# A nanobody against an XRE-family regulator, mutation by mutation

A phenylalanine sits on one helix of our target, a transcriptional regulator from Streptosporangium with an XRE-family helix-turn-helix domain. Several aspartates and a partly hydrophobic strand complete the site.

The target: MTHLMKRLDEHRRSQGITLVVVAGQLGTYKSTLSKWSSGSDSPLFHRAVAYASAVNARIVLPHQGRVLAEGLDIVDALPDLRRFVGAPYRRMAARVGLHYKTLETFEARTGPRYLSTVEMYAAGLGLSLGMLPAVELAVAP

The starting nanobody: QVQLQESGGGLVQAGGSLRLSCAASGSISSFYIMTWYRQAPGKQREWVATMLIGFPPKYASSVEGRFTLSRDNAKNTVYLQMNSLKPEDTAVYYCNLIQRVRQYWGQGTQVTVSS

Numbering is sequential along each chain, with no antibody scheme. Every structure and binding outcome here is a computer prediction, not a measurement. Each mutant is built from the incumbent, the best design so far, and compared with it.

## Phe31→Val

How does Phe31→Val bind compared with the incumbent?

Prediction: more weakly. In the binder's CDR1, Phe31 rests against target Leu68, Ala69, Ala77 and Leu81. Valine yields no reliable pose, probably because it is too short to span that hydrophobic patch.

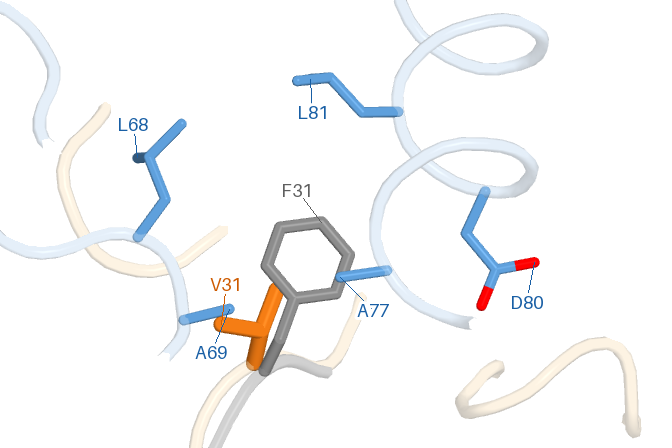
Phe31→Val overlaid on the earlier pose near Leu68, Ala77 and Leu81, with the old side chain gray, the new one orange and target residues blue. These views use one predicted model apiece and draw its polar contacts as dashes; the text goes by what most predictions agree on, which may be fewer bonds.

## Arg100→Lys

Does Arg100→Lys in CDR3 weaken binding?

Prediction: no, binding looks unaffected. Like arginine, lysine forms a salt bridge with target Asp73, lies against Asp76 and makes a backbone hydrogen bond to Asp80. Binder Phe31 loses contact with target Ala69 at no apparent cost. Either positive side chain seems to serve, and the incumbent keeps arginine.

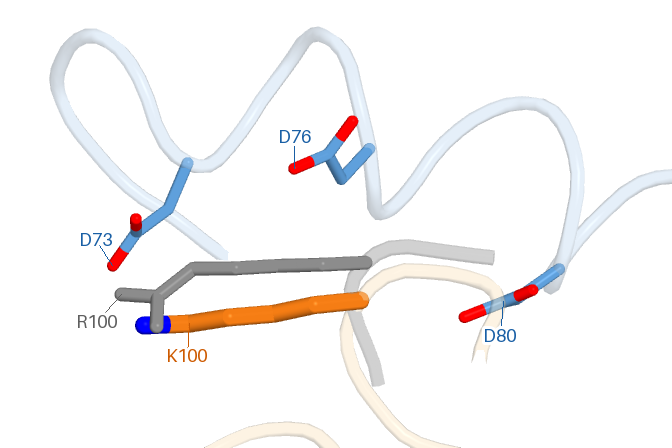
Arg100→Lys with target Asp73, Asp76 and Asp80.

## Ser29→Tyr/Val101→Tyr

After Ser29→Tyr/Val101→Tyr, does the binder hold the target more or less avidly?

Prediction: less avidly. Ser29 in CDR1 hydrogen-bonds to target Asp73, while Val101 in CDR3 touches Asp76 and bonds through its backbone to Asp80. The mutant cannot be placed with confidence. Either ring might crowd the interface, but their effects cannot be separated.

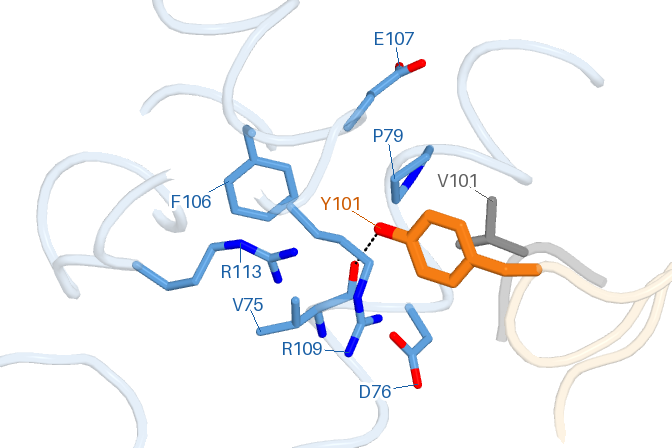
Val101→Tyr with target residues including Asp76 and Pro79.

## Val101→Thr

Does Val101→Thr lose affinity?

Prediction: no, it gains affinity and becomes the incumbent. Threonine retains both the contact with target Asp76 and the backbone bond to Asp80, so the contacts do not explain the gain. Trading a methyl for a hydroxyl may suit these acidic surroundings.

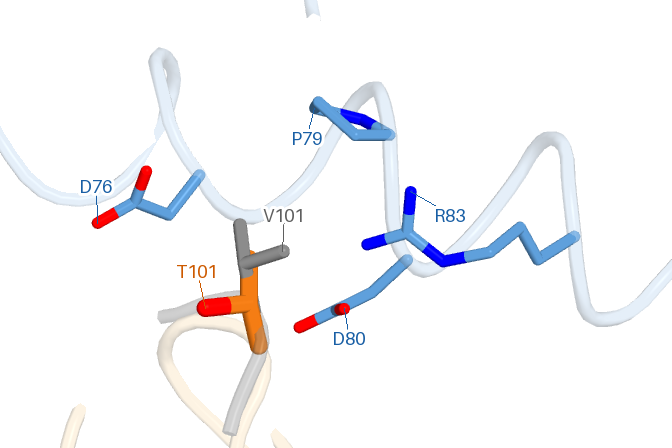
Val101→Thr with target Asp76, Pro79, Asp80 and Arg83.

## Ser30→Asp

How does Ser30→Asp compare with the incumbent?

Prediction: it binds far more weakly. Ser30 in CDR1 hydrogen-bonds to target Asp73 and the backbone of Glu70. Aspartate leaves no convincing pose, plausibly because it brings a negative charge close to two acidic residues.

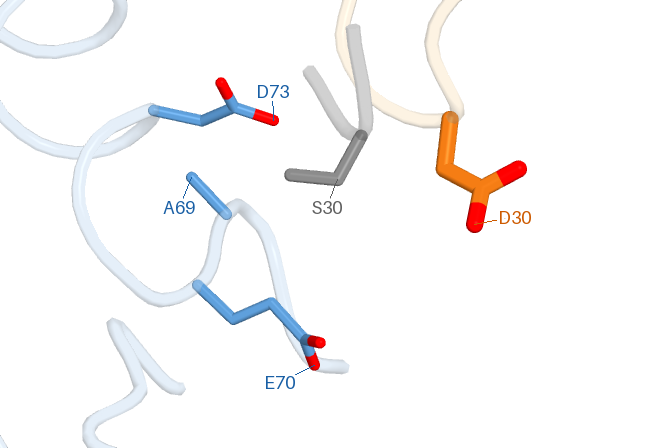
Ser30→Asp with target Ala69, Glu70 and Asp73.

## Ile98→Tyr

Does Ile98→Tyr in CDR3 weaken binding?

Prediction: yes, it does. Isoleucine only grazes target Asp80, whereas tyrosine settles against it. However, binder Thr101 loses contact with target Asp76, hinting that the larger ring nudges the loop out of place.

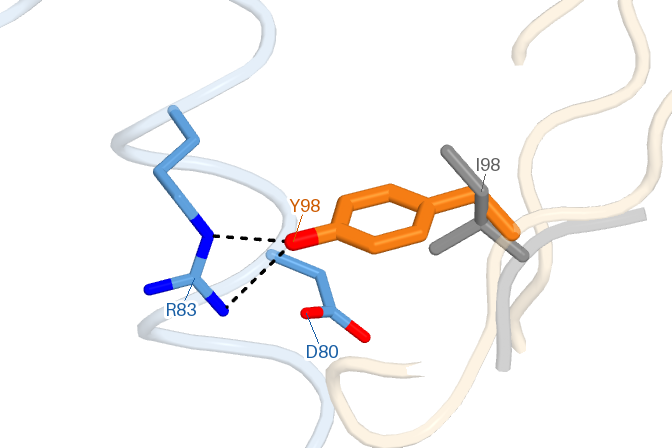
Ile98→Tyr with target Asp80 and Arg83.

## Phe31→Tyr

After Phe31→Tyr, is binding more or less avid?

Prediction: less avid, it seems. The model finds no dependable pose, although tyrosine adds only a hydroxyl. That polar group may be awkward to bury among the target leucines and alanines that surround phenylalanine.

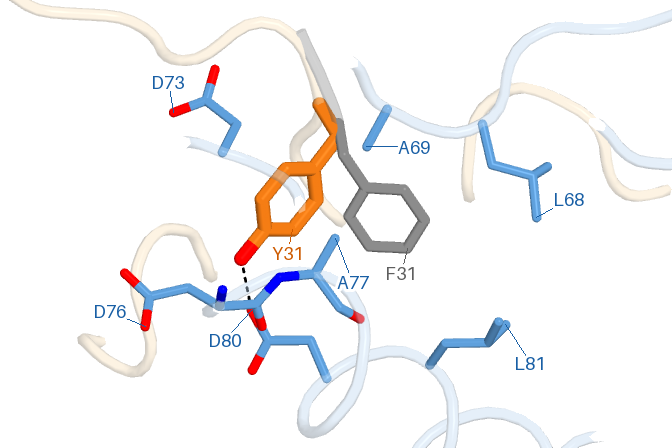
Phe31→Tyr with target residues including Leu68, Ala69, Ala77 and Leu81.

## Ile33→Gln

Does Ile33→Gln in CDR1 lose affinity?

Prediction: yes, a great deal. Isoleucine leans on target Phe84, and with glutamine the pose becomes uncertain. A flexible polar amide is probably a poor substitute for branched hydrocarbon against that ring.

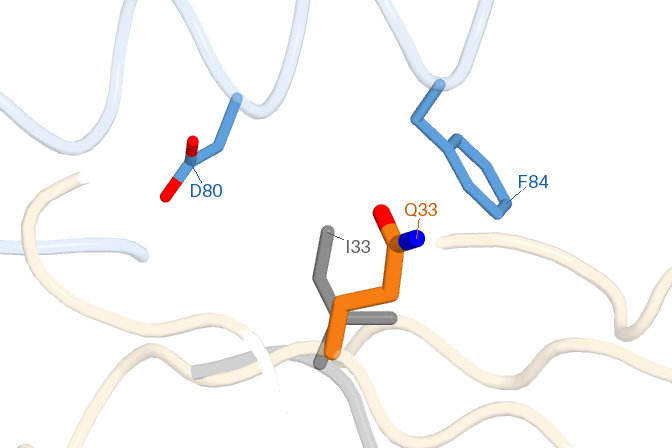
Ile33→Gln with target Asp80 and Phe84.

## Ser30→Arg/Lys58→Ile

How does Ser30→Arg/Lys58→Ile bind relative to the incumbent?

Prediction: far more weakly, with no trustworthy pose. The mutations replace the serine bonded to target Glu70 and Asp73 and the CDR2 lysine lying against Phe84. Arginine might be hard to accommodate despite the acids nearby, or isoleucine might lack lysine's reach.

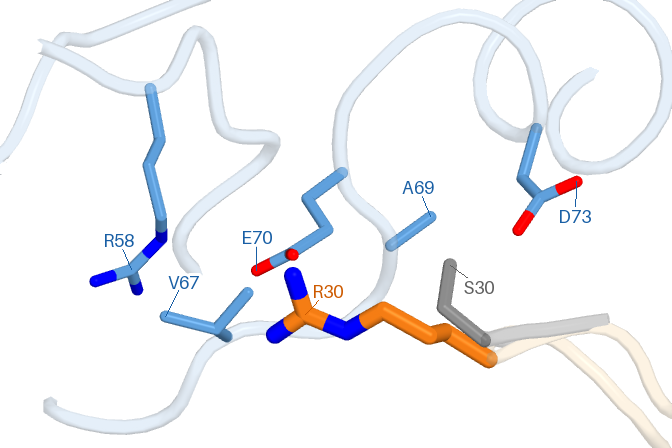
Ser30→Arg overlaid on the earlier pose, with target residues including Val67, Glu70 and Asp73.

## Leu52→Ala/Lys58→Arg

Does Leu52→Ala/Lys58→Arg in CDR2 weaken binding?

Prediction: no, it strengthens it, and both mutations join the incumbent. Both positions still touch target Phe84, and Arg58 adds a hydrogen bond to its backbone. Elsewhere, binder Phe31 gains contact with target Asp80, and Thr101 moves from target Asp76 to Pro79. Alanine may make room while arginine anchors the loop, but neither is tested alone.

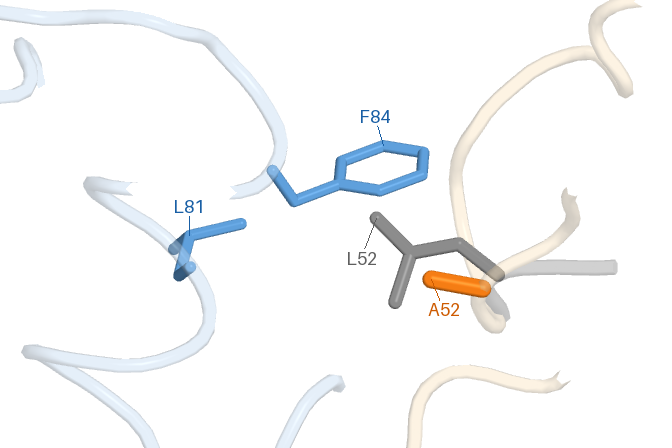
Leu52→Ala with target Leu81 and Phe84.

## Phe31→Val on the new background

With CDR2 altered, does Phe31→Val bind more or less avidly?

Prediction: far less avidly. Phenylalanine now touches target Asp80 as well as Leu68, Ala69, Ala77 and Leu81. Valine again gives no reliable pose, presumably leaving too much of that space empty.

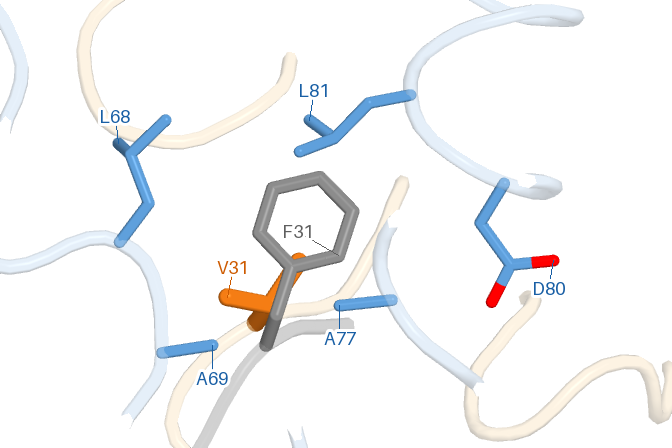
Phe31→Val with target Leu68, Ala69, Ala77, Asp80 and Leu81.

## Arg100→Met/Thr101→Tyr

Does Arg100→Met/Thr101→Tyr lose affinity?

Prediction: yes, the loss is large, and the binder's placement is uncertain. Methionine cannot form arginine's salt bridge with target Asp73, and tyrosine adds bulk where threonine meets Pro79. Either could be responsible.

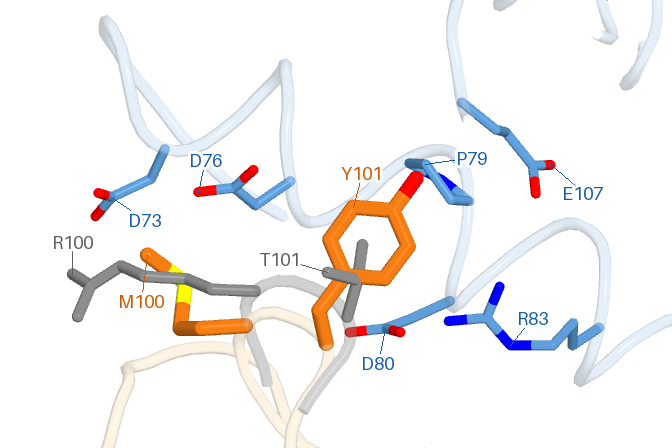
Arg100→Met/Thr101→Tyr with target residues including Asp73, Asp76, Pro79 and Asp80.

## Ser30→Tyr/Thr101→Asp

How does Ser30→Tyr/Thr101→Asp compare with the incumbent?

Prediction: it binds far more weakly, with no convincing pose. Tyrosine puts a rigid ring where serine bonds to target Glu70 and Asp73. Aspartate adds negative charge where threonine's backbone bonds to target Asp80. Crowding, repulsion or both could explain the result.

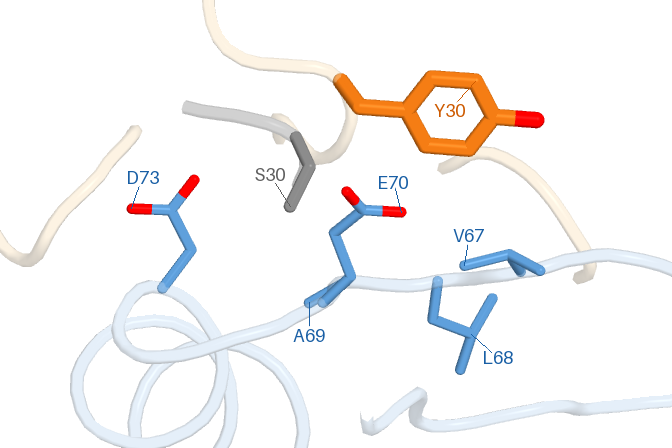
Ser30→Tyr with target Val67, Leu68, Ala69, Glu70 and Asp73.

## Ser30→Leu

Does Ser30→Leu weaken binding?

Prediction: no, it strengthens it, making this the incumbent. Leucine gives up serine's hydrogen bonds to target Glu70 and Asp73 and nestles against Val67 and Leu68 on the strand. Binder Phe31 loses contact with target Ala69. The new hydrophobic packing apparently outweighs these losses, an exchange that the charged or aromatic replacements may be unable to make.

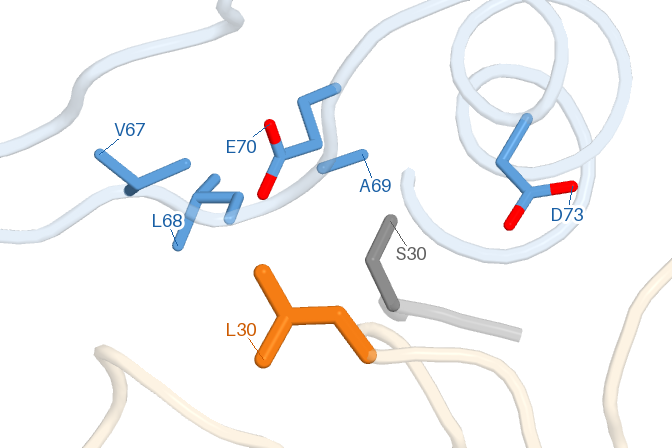
Ser30→Leu with target Val67, Leu68, Ala69, Glu70 and Asp73.

## Ile33→Val

After Ile33→Val, is binding more or less avid?

Prediction: apparently neither. Valine loses isoleucine's contact with target Asp80 but keeps the one with Phe84. Together with the glutamine result, this suggests that a nonpolar contact with the ring is what matters. The incumbent keeps isoleucine.

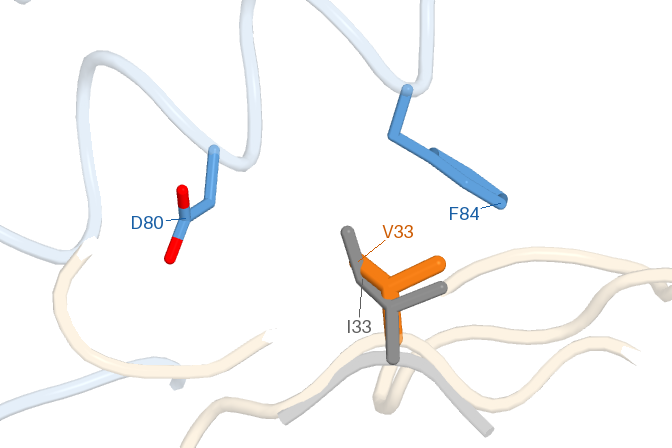
Ile33→Val with target Asp80 and Phe84.

## Phe31→Trp

Does Phe31→Trp lose affinity?

Prediction: yes, affinity is lost. Tryptophan retains target Leu68, Asp80 and Leu81 but misses Ala77, and binder Ile53 comes away from target Leu68. The double ring seems too large for a space that fits phenylalanine.

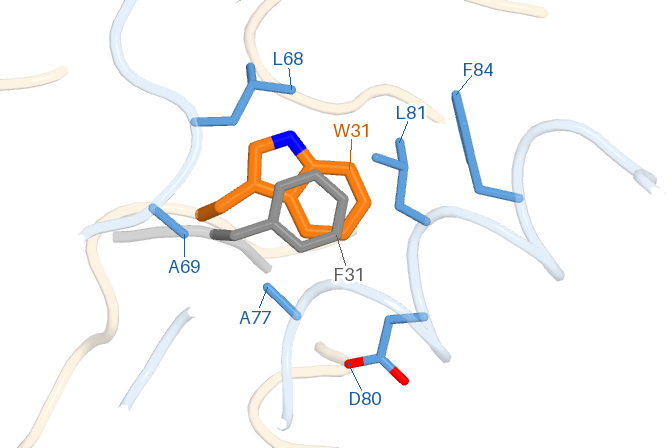
Phe31→Trp with target residues including Leu68, Ala77, Asp80 and Leu81.

## What this target wants

The best design carries Ser30→Leu/Leu52→Ala/Lys58→Arg/Val101→Thr. It is predicted to bind far better than the starting nanobody, with moderate confidence in the modelled interface.

Its sequence: QVQLQESGGGLVQAGGSLRLSCAASGSISLFYIMTWYRQAPGKQREWVATMAIGFPPRYASSVEGRFTLSRDNAKNTVYLQMNSLKPEDTAVYYCNLIQRTRQYWGQGTQVTVSS

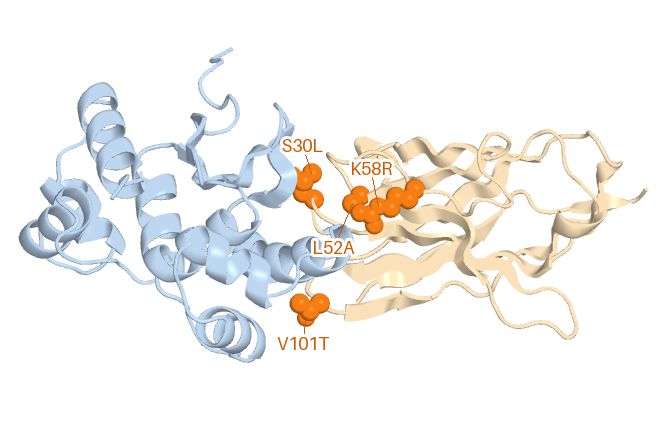
The final complex, with the target pale blue, the binder pale orange and side chains that differ from the start as orange spheres.

The predictions favor covering the target's hydrophobic strand and helix face with closely fitted side chains. Binder position 31 prefers phenylalanine to valine, tyrosine or tryptophan. Position 30 does best with leucine against target Val67 and Leu68, and position 33 takes isoleucine or valine against Phe84.

CDR2 also gathers around target Phe84, where the binder's Ala52 and Arg58 are favored as a pair. Binder Thr50 and Phe55 touch the same residue, with Phe55 also reaching target His63, Leu68, Leu81 and Val85, though neither position is varied.

Along the acidic stretch of helix, the predictions support arginine or lysine at binder position 100 to meet target Asp73, and threonine at 101, with both backbones bonding to Asp80. They argue against aspartate at 30, glutamine at 33 and tyrosine at 98. Tyrosine or aspartate at 101 also looks risky, although those appear only alongside other mutations.